# Designing a minibinder against an HTH TetR-type protein

An arginine stands out on the target's surface, a positive charge beside a largely hydrophobic patch. The target is an HTH TetR-type domain-containing protein from an Actinomycetes bacterium, and the binder has 74 residues in three helices. Every structure here is predicted, and every change in binding is a computational model's estimate, not a measurement.

Target sequence: MDAAASIALEDGAHRVSVATVATRAGLSRTSFYEYFASSSDIVAELITEELEAFSAFLEEKVRDVTDPIQAISIWVSSSLEYVADGRHLLAKALSAIEISRDQSAVIGIAHRKMLLSLSGPLAKLGVEDIAQALSLIHSATQSATTRIESGAESAREIENTRNFIVAGISTLSRG

Starting binder: MLTAKQIIIVLEILLRRVRETTNPKRRGLLALVGFILAEIYLKEIAENPDATMSDEDYDEIMELMEEFRKFIKQ

Structure prediction before any mutation:
């Protein structure tokens, strides 16, 4: 059995026994292994579907926004509203299942792709180092995500993070 | 680590997906994913001396696990 196929949460050496899970699910061990082998493909598919849905949501929100500051503002607030509604949680929970060793890489690539939609707006603002600006937007958005997940009041967190990012990006622009 | 209320949201989303899936084999596999997520979460809570969970949230997770189990066996 592949050690990477063991099911564990990332915060310790917690391993769920196959025999225990199979029994509690009402399955023989043989049936569990057959289902488990097939379930890794479904987990990867679900993660991909959830990330594509998030990306499509953000793209739609900024597609027709011509003002670059407004595009950044809407992108930030929309992404954090998605988080506040818990819509990101399925992909996050599924990535903790170690069925596929590439799941965290898939999520990271998807998050970077979502940020690339801001490259155009940043260029319009005359930001010299667009990669740095994207990295700063990502980090501030991730901080807000963590705080909302830990119980921070979401409307205030979103407002403050959006204003912080917009002010910071304005400092980086040549305009 | 997700809170109990956050894992309940995840499990409810998965259960809706299970109920909307018409292919019995795929539906059973999705239900198994939900059951496994709940098992992992409950084990982590039980092994973390600082973690707490209300009786109401525990009961909700157990109810969701029973719903998943129904679809695993078909």
């Amino acid at each position: 059995m592949d050690a990477a196929a063991s099911i564990a949460l990332e915060d310790g050496a917690h391993r769920v026994s196959v025999a225990t899970v199979a029994t509690r699910a009402g399955l023989s061990r043989t049936s569990f292994y057959e289902y488990f082998a097939s379930s890794s493909d479904i987990v990867a598919e679900l993660i991909t579907e959830e990330l594509e849905a998030f990306s499509a949501f953000l793209e739609e929100k900024v597609r027709d926004v011509t003002d670059p500051i407004q595009a950044i503002s809407i992108w930030v607030s929309s992404s954090l509203e998605y988080v506040a509604d818990g819509r990101h949680l399925l992909a996050k929970a599924l990535s903790a299942i170690e069925i596929s060793r590439d799941q965290s890489a898939v999520i990271g690539i998807a998050h970077r792709k979502m940020l690339l939609s801001l490259s155009g707006p940043l260029a319009k603002l005359g930001v010299e180092d667009i990669a740095q600006a994207l990295s700063l937007i990502h980090s501030a958005t991730q901080s807000a995500t963590t705080r909302i997940e830990s119980g921070a009041e979401s409307a205030r967190e979103i407002e403050n993070t959006r204003n912080f990012i917009v002010a910071g990006i304005s400092t980086l622009s040549r305009g | 680590m997700l809170t109990a209320k956050q894992i309940i949201i995840v499990l409810e989303i998965l259960l809706r997906r299970v109920r909307e899936t018409t292919n019995p084999k795929r539906r059973g596999l999705l239900a198994l994913v939900g059951f496994i997520l709940a098992e992992i979460y409950l084990k982590e809570i039980a092994e973390n001396p600082d973690a707490t969970m209300s009786d109401e949230d525990y009961d909700e997770i157990m109810e969701l696990m029973e719903e998943f189990r129904k679809f695993i066996k078909q």

All mutations are in the binder. Each mutant is built on and compared with the parent sequence, the best design so far.

## Helix 2 and its flanks

What does E39D/R69K do, given that binder E39 forms a salt bridge with target R24 and binder R69 rests on target A25?

Prediction: Computed binding holds steady. D39 keeps the salt bridge, so a shorter acid seems sufficient, while K69 only grazes A25.

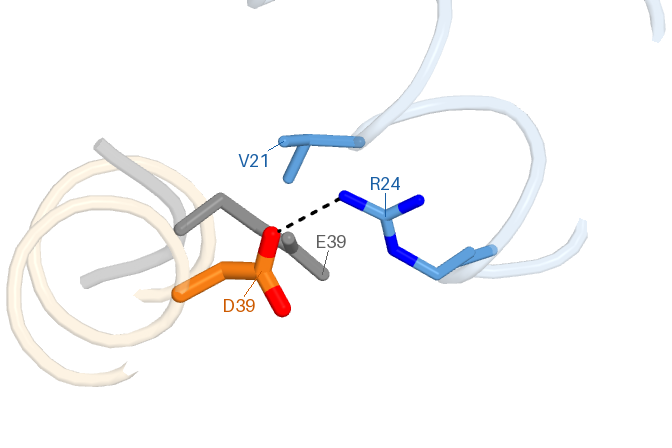
E39D near target V21 and R24, with the old side chain gray, the new one orange and target residues blue. In every panel, a dashed line is a polar contact in that particular model; the text counts only contacts that most of the models share.

How does E44A/K73E fare? Binder E44 has no lasting target contact, and K73 hydrogen-bonds to the backbone of target G26.

Prediction: The model sees little difference. A44 meets target H14, and E73 loses the hydrogen bond, which may be dispensable.

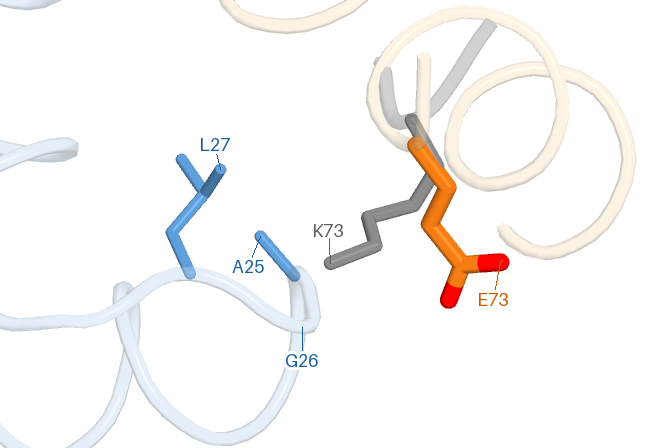
K73E beside target A25, G26 and L27.

What about R26Y/F35V, where binder R26 pairs with target E45 and binder F35 lies against target R24 and A25?

Prediction: Computed binding goes down. Y26 contacts target I42 but forms no salt bridge, and the smaller V35 only brushes target V21. Lost charge pairing, lost aromatic surface or both could be responsible.

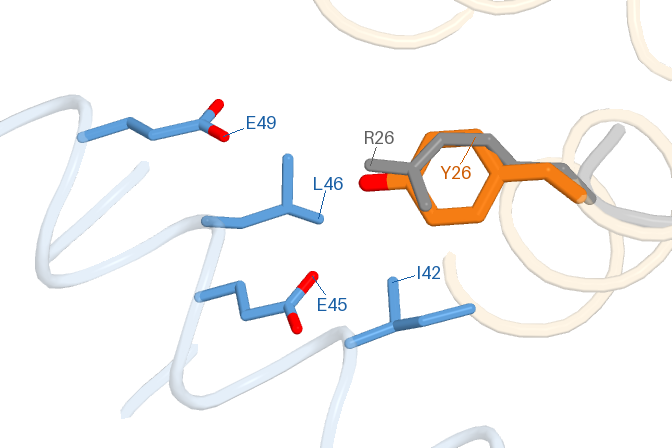
R26Y with target I42, E45, L46 and E49.

Does L2E/I36M matter? Binder L2 skims target L89 and A93, and binder I36 touches target F36.

Prediction: Binding is about as likely as before, by the model. E2 hydrogen-bonds to the backbone of target A93, and the flexible M36 reaches target V18, V21 and I97. These gains may be offset by contacts that binder F35 and R69 give up.

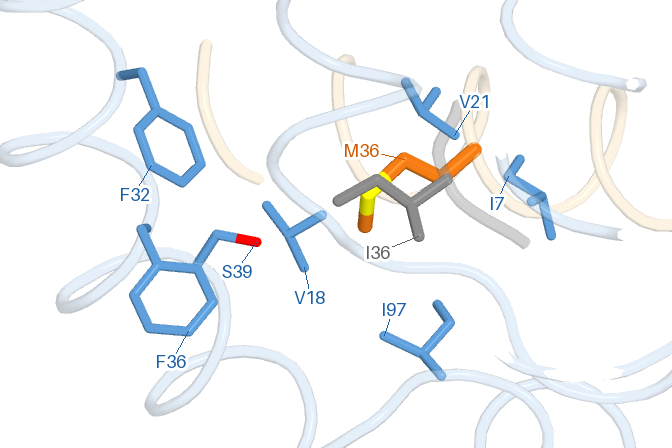
I36M among target V18, V21, F36 and I97.

What follows from K43E/I72L, with binder K43 making no regular target contact and I72 resting on target L27?

Prediction: Computed binding hardly moves. E43 meets target V16, while L72, still hydrophobic, keeps target L27 and adds Y35. The parent sequence remains the starting design.

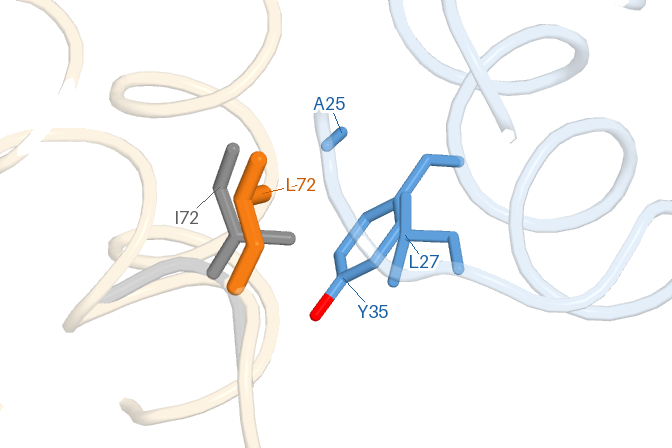
I72L near target L27 and Y35.

## Helix 1 and positions beyond it

What happens with I9Y/I40V? Binder I9 just reaches target G86, and binder I40 sits against target I7.

Prediction: Computed binding goes up, and this mutant becomes the parent sequence. Y9 settles against G86, where the lack of a side chain plausibly leaves room for a ring, and V40 contacts target L9. Neither mutation can be credited alone.

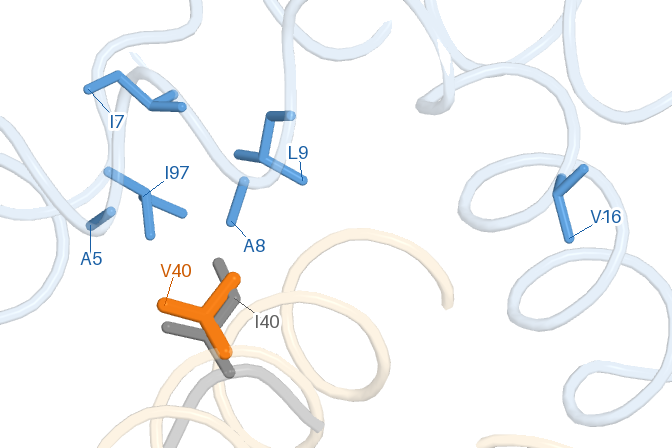
I40V with target I7, L9 and V16.

And Q6I/R69K? In this parent sequence, binder Q6 touches target L89, while binder R69 contacts target A25 and hydrogen-bonds to the backbone of target R24.

Prediction: The mutant is less likely to bind, by the model. Both new residues keep those contacts, which leaves the drop unexplained. R69K appeared in a neutral mutant earlier, so suspicion leans toward Q6I.

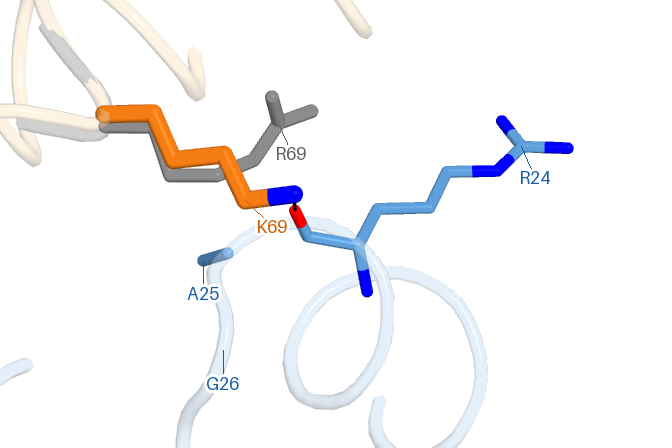
R69K beside target R24, A25 and G26.

How does L2E/Y9W compare, given that binder L2 now lies on target K92 and binder Y9 on target G86?

Prediction: Computed binding falls sharply. The binder shifts, with E2 moving to target L89 and W9 to target R87, and binder V33 and I36 lose target V43 and F32. Since L2E was tolerated in another pairing, the bulky tryptophan is the likelier cause.

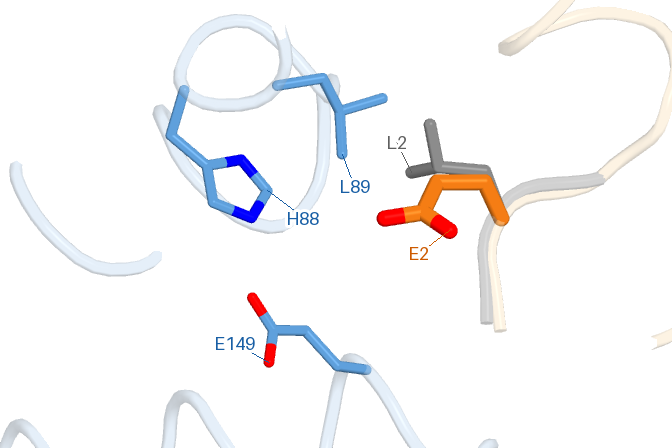
L2E near target H88, L89 and E149, with the old binder laid onto the new pose.

## The first half of helix 2

What comes of L32K/V33H? Binder L32 lies against target F32 and Y35, and binder V33 against target V43.

Prediction: By the model, this mutant is far less likely to bind. Both new residues form backbone hydrogen bonds with target Y35, and H33 also reaches target F36, L94 and I97. But the binder moves, and its L29, L30 and F35 lose contacts. Polar side chains probably suit this hydrophobic surface poorly.

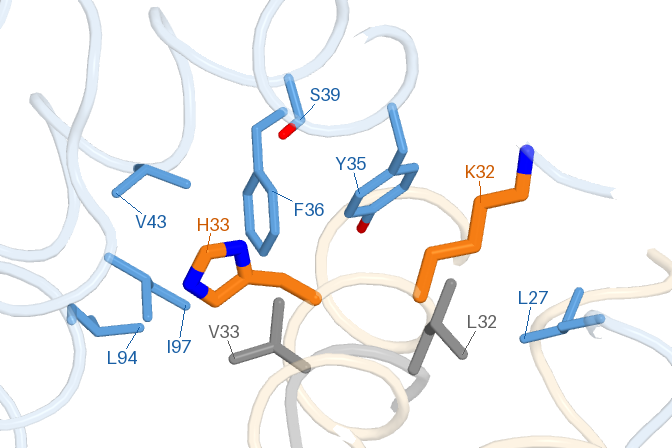
V33H and L32K among target Y35, F36, V43, L94 and I97.

What about L29Y/L32A, which replaces binder L29, lying along target Y35, S38 and I42, and shrinks L32, the partner of target F32 and Y35?

Prediction: Computed binding is roughly unchanged. Y29 keeps the leucine's partners, while A32 retains only Y35. The larger ring may make up for lost packing, including that of binder L30 and I36.

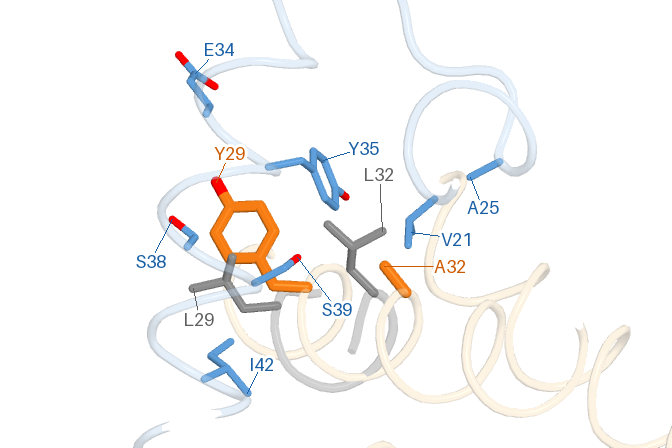
L29Y and L32A near target Y35, S38 and I42.

What does R26V/L30I do to binder R26, paired with target E45, and binder L30, nestled against target I42 and L46?

Prediction: There is a steep drop in computed binding. V26 and I30 only graze I42, the E45 salt bridge is gone, and binder R17 loses its bridge to target E50. Both mutants lacking R26 decline, suggesting that its charge matters, though neither isolates it.

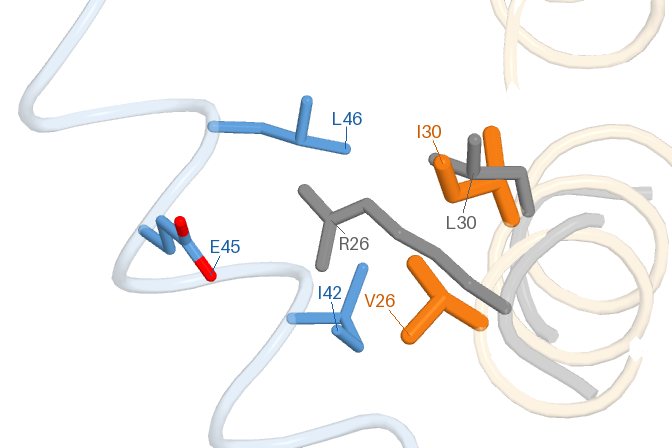
L30I and R26V facing target I42, E45 and L46.

## Along helix 2 and into the other helices

How does E39D/V40Q fare, with binder E39 bridging to target R24 and binder V40 touching target L9?

Prediction: The mutant is more likely to bind, by the model, and becomes the parent sequence. D39 keeps the bridge. Q40 lies along target I97 and E98 and hydrogen-bonds to the backbone of A96 and E98, while binder I36 gains target I99. E39D was in a neutral mutant before, so the glutamine's amide, well suited to exposed backbone, probably drives the gain.

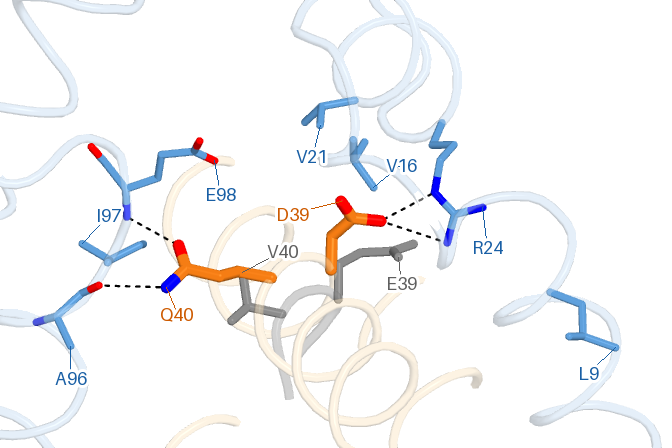
V40Q and E39D with target R24, A96, I97 and E98.

What of L32P/M53Y? Binder L32 now touches target L27, F32 and Y35, while M53, in a loop, has no lasting target contact.

Prediction: Computed binding goes down. Y53 stays off the target, P32 only skims target S39, and the binder shifts. Alanine was tolerated at 32 alongside L29Y, so proline's tendency to distort a helix may matter more than its size.

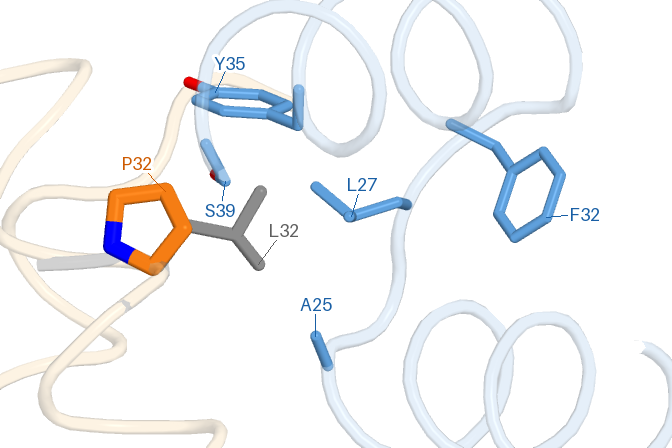
L32P near target L27, F32, Y35 and S39.

Does Q6E/L64F change anything, when binder Q6 touches target L89 and binder L64 has no regular target partner?

Prediction: The model rates binding about the same. E6 still touches L89, and F64 makes no lasting contact. Position 6 may prefer a polar residue, given the earlier Q6I mutant.

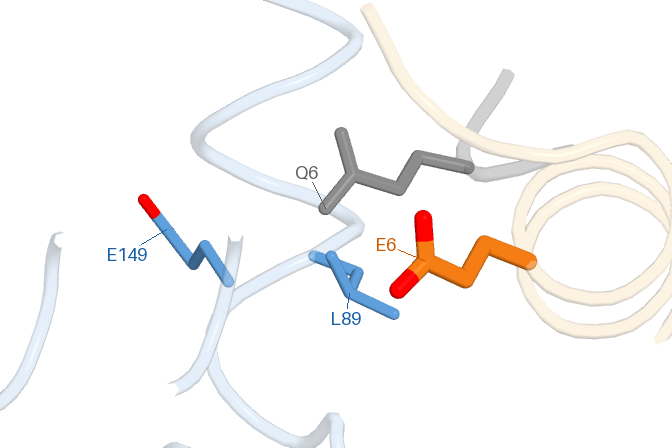
Q6E beside target L89 and E149.

What happens with K43H/Y58F, now that binder K43 rests on target V16 and binder Y58 on target A4?

Prediction: Binding becomes less likely, by the model. H43 hydrogen-bonds to target R24 instead, and F58 leaves A4. Binder Q40 also loses its bond to target A96, and binder I36 loses target F32 and I99. Either mutation could be unsettling this region.

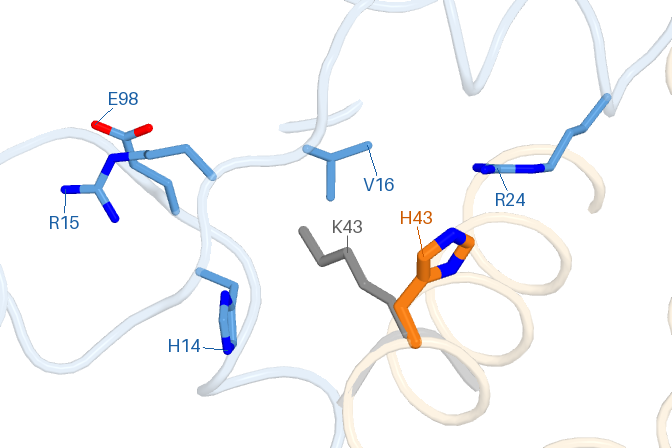
K43H among target H14, V16, R24 and E98.

## What the target wants

The best design overall carries I9Y/E39D/I40Q relative to the start. It is far more likely to bind, by the model, and its interface is predicted with confidence.

Final binder: MLTAKQIIYVLEILLRRVRETTNPKRRGLLALVGFILADQYLKEIAENPDATMSDEDYDEIMELMEEFRKFIKQ

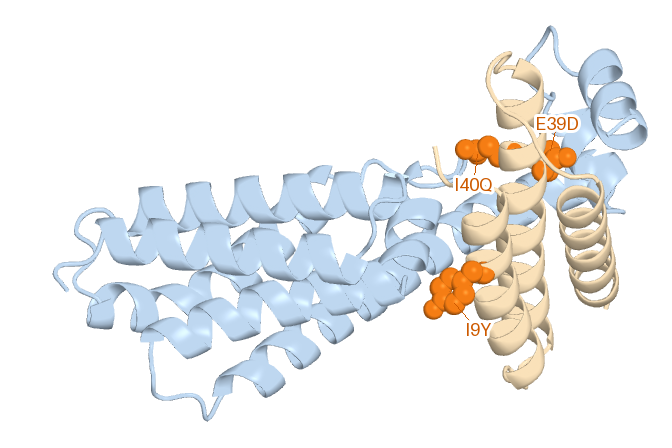
The final complex, with the target pale blue, the binder pale orange and side chains that differ from the start as orange spheres.

The predictions favor a hydrophobic face on binder helix 2. Its L29, L30, L32, V33 and I36 cover target F32, Y35, I42, V43, L46 and I97, while binder F35 lies on target R24 and A25. On helix 1, V10 and L14 meet target L90, and tyrosine at 9 fits against target G86.

Around this core, they favor complementary charges: binder R17 for target E49 and E50, binder R26 for target E45, and either acid at 39 for target R24. Glutamine at 40 suits the backbone of target A96 and E98, and binder K43 and Y58 appear worth keeping.

They disfavor mutants that remove R26, put lysine and histidine at 32 and 33, or introduce proline at 32, tryptophan at 9 or isoleucine at 6. Because mutations come in pairs, each preference for a single residue remains an inference.